A binder for this site on the DUF2147 domain-containing protein from Legionellales had to cover nonpolar side chains, spread over both strands and loops, while accommodating the lysines and arginines among them. The chemical problem was to bury the former without leaving charges or backbone groups short of partners.

Target sequence: MSQIIKLCWGVTIWCLAIGFASAASPLGNWTTIDDVTGKKRAVVRISQARDNTLNATIVRVYAQPGDINKCHKCSGRFKNKPIIGLPFGWGFKQTAANKWTGGRILDPKTGKIYHAQMTLKDNKLYVRGYIGISLIGRTQTWVR

Starting minibinder, 70 residues: QQDEDYFLFFSLDGEEEILAMYKKLKRYLEKGNLKKARKEFRYMYERYKDYNDEIQEMFIELIEELKAAQ

Folding the sequences together gives this model.
């Protein structure tokens, strides 16, 4: 009886110890890096909505002369909203351990809304905005 | 060196022009008009061949589509 119990427990422990890797979380604050100049531009907070999609909100801006402070060219719920606090990204659904797709990103300078996706790798968040097909677009790296 | 920074996110103005050309090419392929599809490809390629790595990948895929449609 004791040898059978030890064997069952040993097998169970061994199977449970084999390996649970968890992916790093994208939640929290990220510093955006301009993909043309390499300069810091904003701090963005990523949070999870009730439907388990990710949202992105601007929490800080590294302001430059001529930068806007309100979404003047935006439409609907974004019209004339302050840039700080703007919920400019939404609808990112997790489609792999490190990938979120089907999202939207608002460009507050132009008021245009793009398709977007995020990939988390090496503690960096690669945020791609695109139109039509995913190859027609640009990627920024967000860092923490 | 205070170049005009892109404020927060993507300005996709160049990508909008590329998308318009891409759609026009795809419409010619759908209609079976290979002559016009190749002409549109050449025009887009000459303008945007060095745009970025993803656009170069798009051109590779379009080349394979044009070859398959011969």
């Amino acid at each position: 009886m004791s040898q059978i119990i030890k064997l069952c427990w040993g097998v169970t422990i061994w199977c449970l110890a084999i390996g649970f890797a968890s992916a790093a979380s994208p939640l929290g604050n990220w510093t955006t890096i301009d993909d043309v100049t390499g300069k810091k531009r904003a701090v963005v907070r990523i949070s999870q909505a009730r439907d388990n999609t990710l949202n992105a909100t601007i929490v800080r801006v590294y302001a430059q002369p001529g930068d806007i402070n309100k979404c003047h060219k935006c439409s609907g719920r974004f019209k004339n909203k302050p840039i700080i606090g703007l919920p400019f990204g939404w609808g990112f659904k997790q489609t792999a351990a490190n990938k979120w797709t089907g999202g939207r990103i608002l460009d507050p300078k132009t008021g245009k809304i793009y398709h977007a996706q995020m990939t988390l790798k090496d503690n960096k968040l690669y945020v791609r905005g695109y139109i039509g097909i995913s190859l027609i677009g640009r990627t920024q790296t967000w860092v923490r | 060196q205070q170049d005009e920074d892109y404020f927060l996110f993507f300005s996709l103005d160049g990508e909008e022009e590329i998308l318009a050309m891409y759609k026009k090419l795809k419409r010619y392929l759908e209609k079976g008009n290979l002559k016009k599809a190749r002409k549109e490809f050449r025009y887009m390629y000459e303008r945007y061949k060095d745009y970025n790595d993803e656009i170069q990948e798009m051109f590779i895929e379009l080349i394979e589509e044009l070859k398959a449609a011969q």

All structures and changes in binding described here were computed from modelled interfaces, and none was measured. Target residues are identified as such throughout; all other residues belong to the binder.

In the starting model, the binder's N-terminal loop ran along the target's strands, while helices 1 and 3 met the target loop bearing Ile131, Ile133, Leu135 and Ile136. Each mutant was made from, and compared with, the current lead, initially this starting design.

## Mutant 1

Tyr6Gln, Glu15Asn and Glu54Tyr together gave a large predicted loss. Tyr6 had formed a backbone hydrogen bond to target Arg41, Glu15 had lain against target Ile131 and Ile136 to Arg138, and Glu54 had paired with target Arg128. The mutant could not be placed reliably on the target, and no single substitution could be blamed.

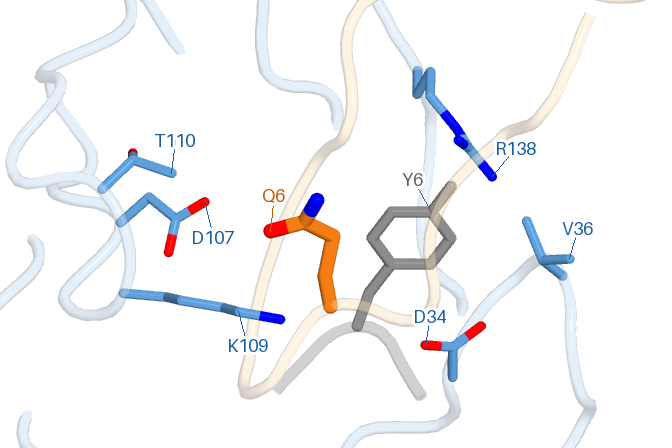
Tyr6Gln near target Asp34, Asp107 and Lys109, with the old side chain in gray, the new one in orange and target residues in blue. Here and below, any dashes link polar atoms that lie close in one sampled model; the description keeps to bonds found in a majority of the models.

## Mutant 2

Phe7Ser was computed to be favorable and became the current lead. In the N-terminal loop, Phe7 had rested on target Arg41, Val61 and Ile83, with a backbone hydrogen bond to target Arg41. Ser7 instead hydrogen-bonded to target Asp107, and Leu8 shifted onto target Val61. A small polar residue may have let the loop settle more comfortably.

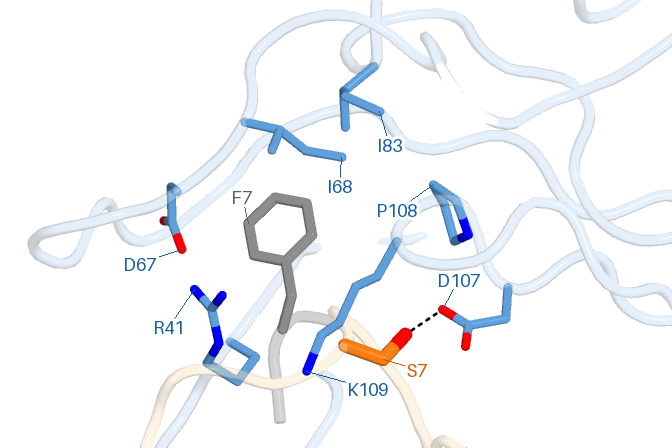
Phe7Ser with target Arg41, Ile83 and Asp107.

## Mutant 3

With Asp5Ala, Phe9Leu and Leu19Tyr, the binder was predicted to bind more tightly, and all three were carried forward. Ala5 touched target Lys109, where Asp5 had lacked a stable partner. Leu9 exchanged the broad contacts of Phe9 for a smaller patch on target Phe88 and Ile105, while Tyr19 in helix 1 kept the leucine's partners, target Ile131, Gly132 and Ile136. Glu16 also acquired a hydrogen bond to target Tyr114. The gain could be assigned only to the set.

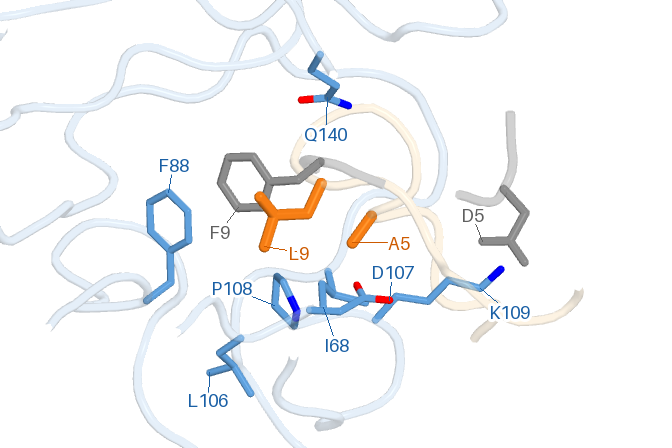
Phe9Leu and Asp5Ala with target Phe88, Pro108 and Lys109.

## Mutant 4

Leu12Tyr was expected to hurt. Just ahead of helix 1, Leu12 had nestled among target Tyr114, Tyr130, Ile131 and Arg138. The tyrosine left target Tyr130, reached target Gly129 and Gly137, and hydrogen-bonded to the backbone of the former glycine. That bond may not have repaid the cost of taking a hydroxyl out of water.

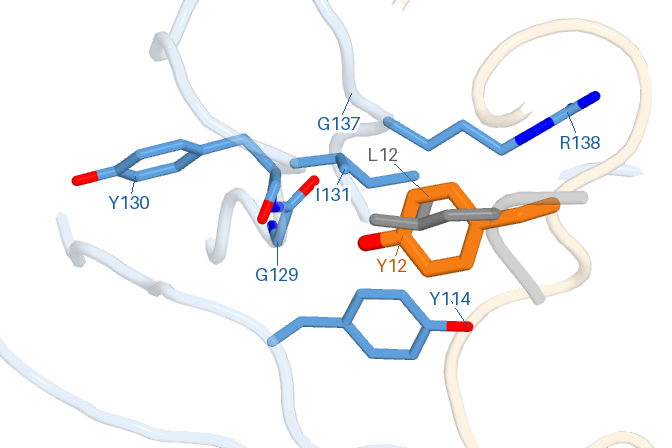
Leu12Tyr with target Tyr114, Gly129 and Arg138.

## Mutant 5

Leu12Phe left predicted binding essentially unchanged and was not adopted. Phe12 touched the same target residues as Tyr12 had, without the hydrogen bond. The pocket therefore seemed to have room for a ring, which pointed to the hydroxyl as the tyrosine's liability.

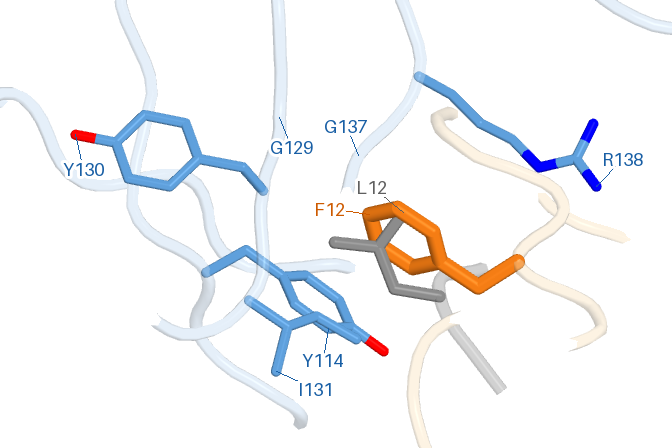
Leu12Phe with target Tyr114, Gly129 and Ile131.

## Mutant 6

The combination of Asp3Ser, Leu12Met and Glu15Leu was computed to be neutral and was not retained. Ser3 lost the aspartate's hydrogen bond to target His72, and Met12 lay only against target Tyr114 and Gly129. Leu15 no longer reached target Arg138 but still covered target Ile136 and Gly137. Charge at position 15 thus appeared dispensable, although a new salt bridge between Glu54 and target Arg128 might have compensated.

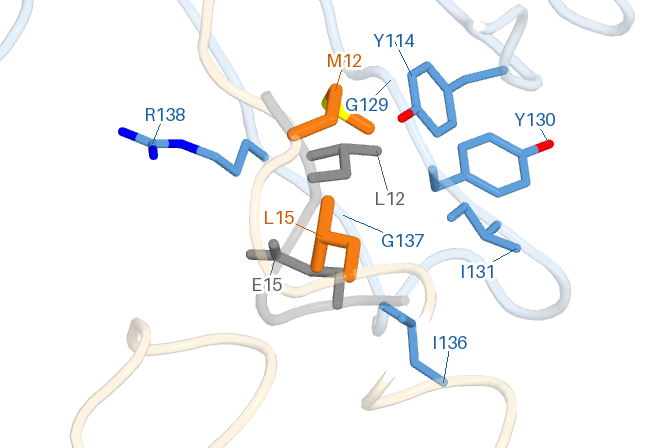
Leu12Met and Glu15Leu with target Tyr114, Gly129, Ile136 and Gly137.

## Mutant 7

Leu8Tyr, Ser11Glu and Glu16Trp were jointly predicted to weaken binding. Tyr8 moved from the leucine's partner, target Ile58, onto target Arg41, Val61, Ile83 and Pro108. Glu11 lacked the serine's backbone hydrogen bond to target Arg138, and Trp16 gave up the salt bridge to target Lys112 and the hydrogen bond to target Tyr114. These polar losses plausibly outweighed the added aromatic surface.

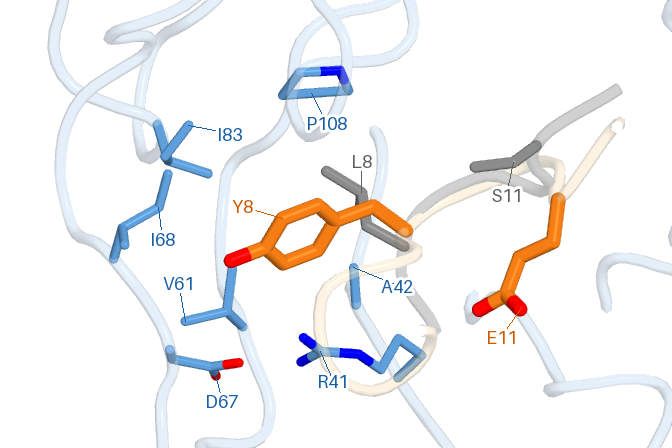
Leu8Tyr and Ser11Glu, shown with target Arg41, Val61, Ile83 and Pro108.

## Mutant 8

Met58Leu made no appreciable difference to predicted binding, so the methionine stayed. Both side chains projected from helix 3 onto target Leu135 and Ile136. This aliphatic patch apparently accepted either a straight or a branched nonpolar partner.

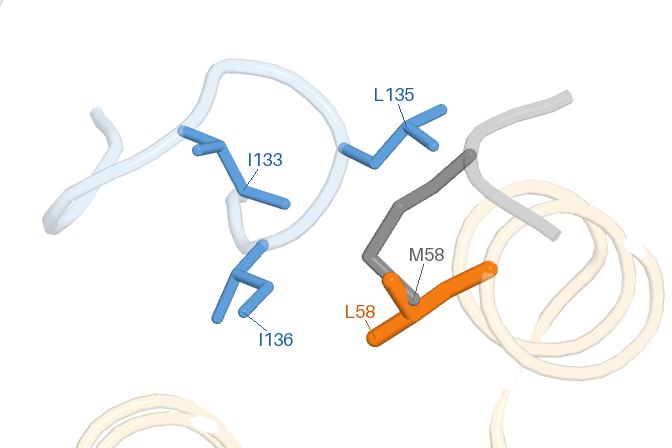
Met58Leu with target Ile133, Leu135 and Ile136.

## Mutant 9

Tyr6Gly with Glu57Gln produced a predicted gain, and this mutant became the current lead. Position 6 only grazed the target before and after, and Gln57 in helix 3 lay against target Leu135 as the glutamate had. Ser7, however, gained a backbone hydrogen bond to target Arg41. Glycine's flexibility may have permitted that bond, or a neutral amide may have suited the nonpolar neighbor better; the effects were not separated.

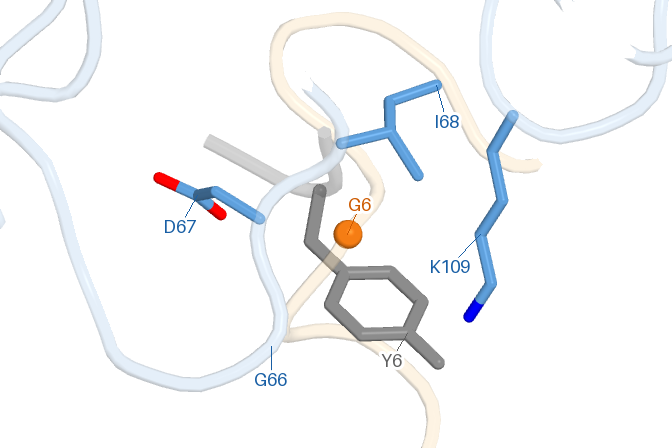
Tyr6Gly near target Asp67 and Lys109, with the old binder laid onto the new pose.

## Mutant 10

Ile18Lys was computed to be unfavorable. Ile18 in helix 1 had been seated on target Ile136, which the lysine hardly reached. Glu15 also lost its contact there, and Glu16 its hydrogen bond to target Tyr114. Despite a new salt bridge from Asp13 to target Lys112, a charged residue seemed a poor replacement in this hydrophobic cluster.

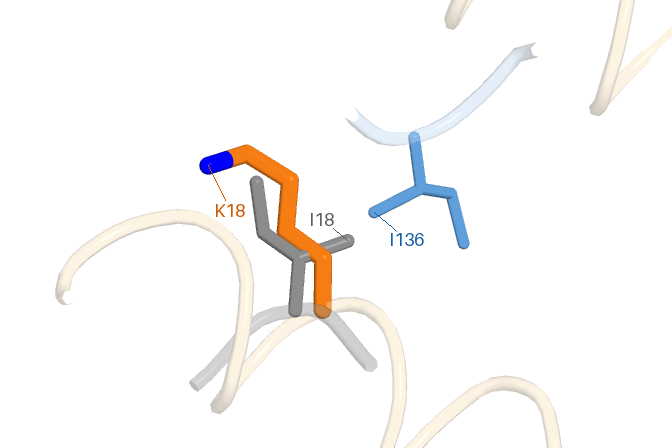
Ile18Lys with target Ile136.

## Mutant 11

Shortening a helix 1 side chain by Glu16Asp was expected to hurt. Asp16 preserved the salt bridge to target Lys112, the hydrogen bond to target Tyr114 and the contact with target Ile131, but no longer packed against the lysine. The missing methylene may have mattered, as may aspartate's lower helix propensity.

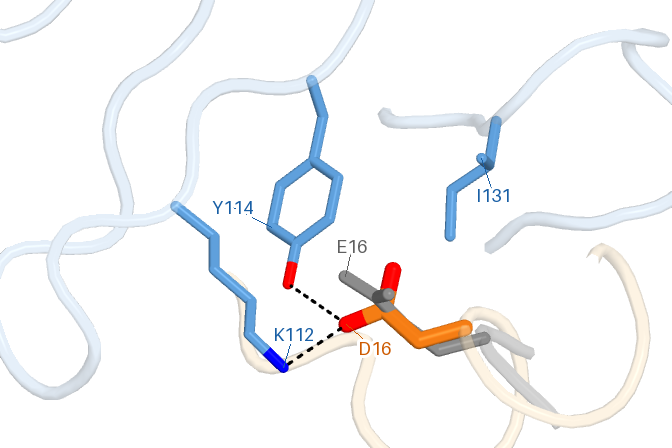
Glu16Asp with target Lys112, Tyr114 and Ile131.

## Mutant 12

Glu4Asp brought neither a predicted gain nor a loss and was set aside. Near the N-terminus, Glu4 had only brushed target Lys109, and Asp4 was similarly marginal beside target Thr37. Neither acid appeared to contribute much.

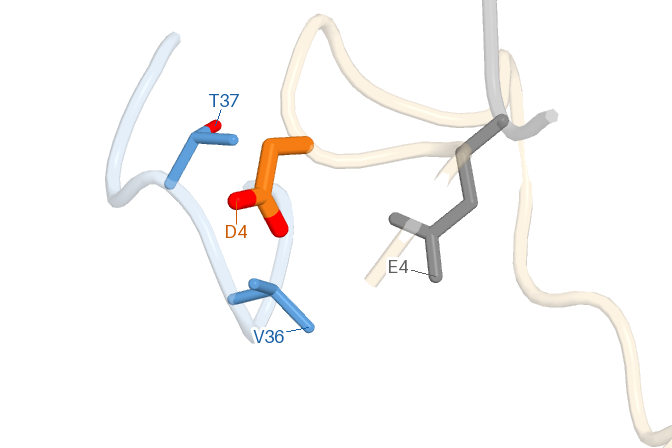
Glu4Asp near target Val36 and Thr37, with the old binder laid onto the new pose.

## Mutant 13

The Met58Gln mutant was predicted to bind far more weakly. Met58 had covered target Leu135 and Ile136, and with glutamine no dependable bound arrangement emerged. Because glutamine resembles methionine in size, and leucine had been tolerated, polarity was the likely cause.

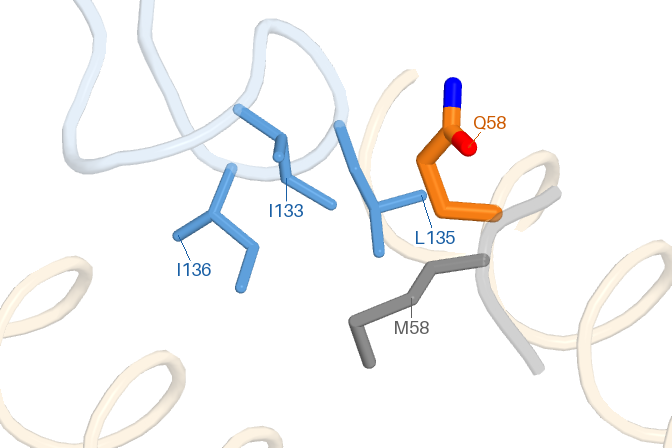
Met58Gln with target Ile133, Leu135 and Ile136.

## Mutant 14

Introducing Leu9Tyr, Phe10Tyr and Asp13Asn led to a predicted loss. Tyr9 extended beyond target Phe88 to target Ala42, Ile58 and Pro108. Tyr10 kept the phenylalanine's partners, target Ile105, Val127, Gly129 and Gln140, and added a hydrogen bond to the valine's backbone. Position 13 had no lasting contact in either form. Burying hydroxyls may have been costly, and Ser7 lost its bond to target Arg41, but the individual effects remained unresolved.

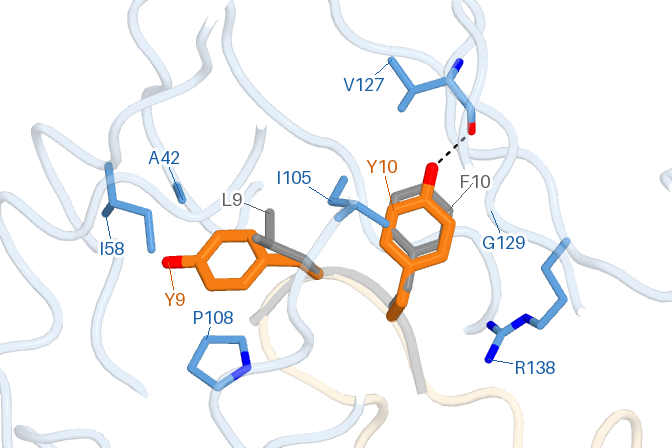
Phe10Tyr and Leu9Tyr with target Ile58, Ile105 and Val127.

## Mutant 15

Leu12Phe combined with Glu15Ala was computed to be strongly unfavorable. Phe12 lay against target Tyr114, Gly129 and Ile131. Glu15 had spanned target Ile136, Gly137 and Arg138, whereas the alanine scarcely met the surface. Since Leu12Phe alone had been neutral in an earlier lead, suspicion fell on the truncation at position 15.

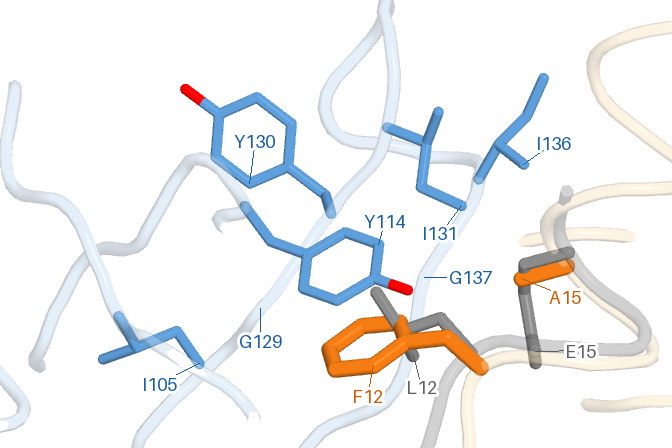
Leu12Phe and Glu15Ala with target Tyr114, Ile131, Ile136 and Gly137.

## Mutant 16

Pairing Leu12Phe with Glu54Ser left predicted binding about level, and the current lead stood. Phe12 sat as in mutant 5, again accompanied by a salt bridge from Glu15 to target Arg138. In helix 3, Glu54 had leaned on target Arg128 and Leu135; Ser54 hydrogen-bonded to the arginine and to the leucine's backbone. An acid was apparently not essential there.

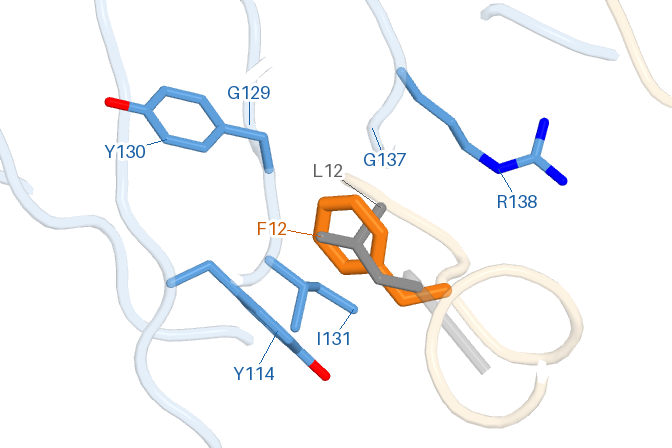
Leu12Phe with target Tyr114, Gly129, Ile131 and Arg138.

## Mutant 17

Glu4Asp together with Met58Gln was expected to hurt severely. As in mutant 13, the binder had no trustworthy position on the target. Glu4Asp alone had been neutral, so the result was consistent with the loss of nonpolar cover over target Leu135 and Ile136.

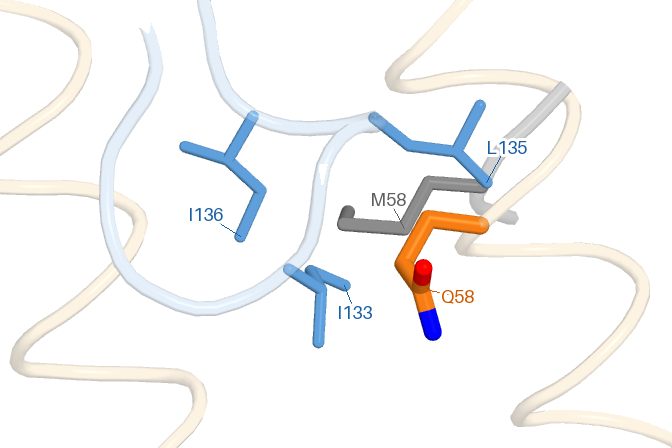
Met58Gln beside target Ile133, Leu135 and Ile136.

## Mutant 18

A predicted loss followed Glu4Asp and Glu15Ala. Asp4 formed a salt bridge with target Lys109, but Ala15 retained only target Ile136 of the glutamate's partners. Given the neutrality of Glu4Asp alone, the alanine was probably responsible, being too short to cover target Gly137 as both glutamate and leucine had.

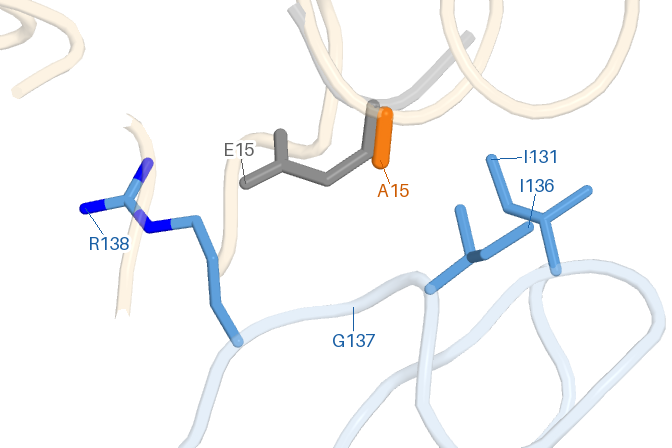
Glu15Ala with target Ile136, Gly137 and Arg138.

## Mutant 19

With Ser11Gly and Glu15Ala, binding was predicted to be much weaker. Gly11 kept the backbone hydrogen bond to target Arg138, but Ala15 made only glancing contact with target Ile131 and Ile136, and Ser7 lost its bond to target Arg41. Glycine may have loosened the loop and compounded the truncation, although it was not tested alone.

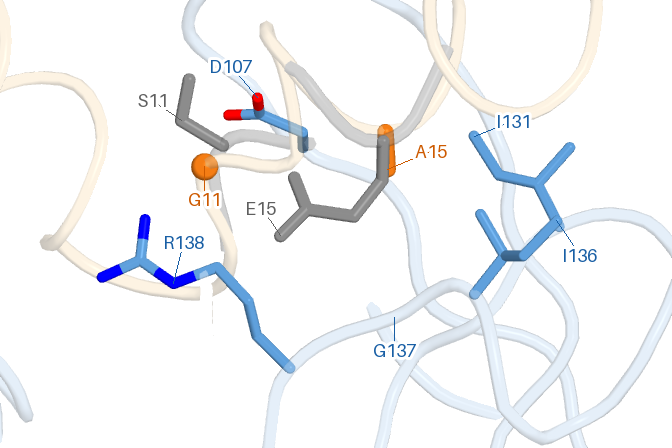
Glu15Ala and Ser11Gly with target Ile131, Ile136 and Arg138.

## The resulting design

The best design was mutant 9, which carried Asp5Ala, Tyr6Gly, Phe7Ser, Phe9Leu, Leu19Tyr and Glu57Gln. Its interface was modelled with confidence, and it was predicted to bind far more tightly than the starting design.

Final sequence: QQDEAGSLLFSLDGEEEIYAMYKKLKRYLEKGNLKKARKEFRYMYERYKDYNDEIQQMFIELIEELKAAQ

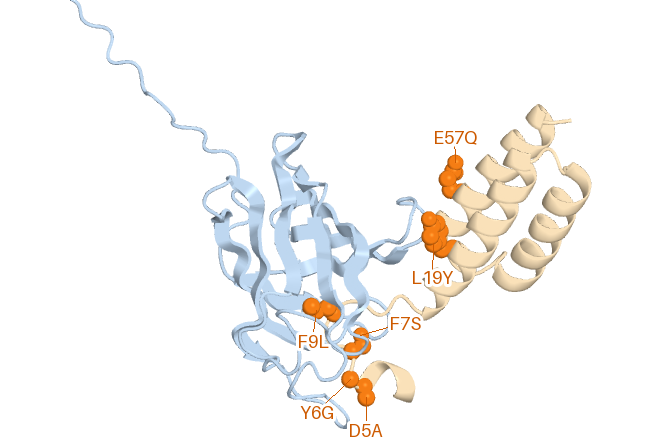
The final complex, with the target in pale blue, the binder in pale orange and side chains that differ from the start as orange spheres.

## What the predictions favored

Along the target's strands, the predictions favored a loop whose backbone hydrogen-bonded from positions 7, 9 and 11 to target Arg41, Gln140 and Arg138, respectively. Serine was preferred to phenylalanine at position 7. The best design placed Leu9 on target Phe88 and Phe10 on target Ile105 and Val127, with leucine at position 12 beside target Tyr114, where phenylalanine served equally well.

Around target Leu135 and Ile136, they favored nonpolar cover: isoleucine at position 18 and methionine or leucine at 58, accompanied by Tyr19, Tyr22 and Ile55. Position 15 appeared to need enough length to cover target Gly137, whether from glutamate or leucine. At position 16, glutamate best suited target Lys112 and Tyr114.

The substitutions to avoid, on these predictions, were glutamine at 58, lysine at 18, alanine at 15, aspartate at 16 and tyrosine at 12. Added contacts or hydrogen bonds were not in themselves a reliable sign of a predicted gain.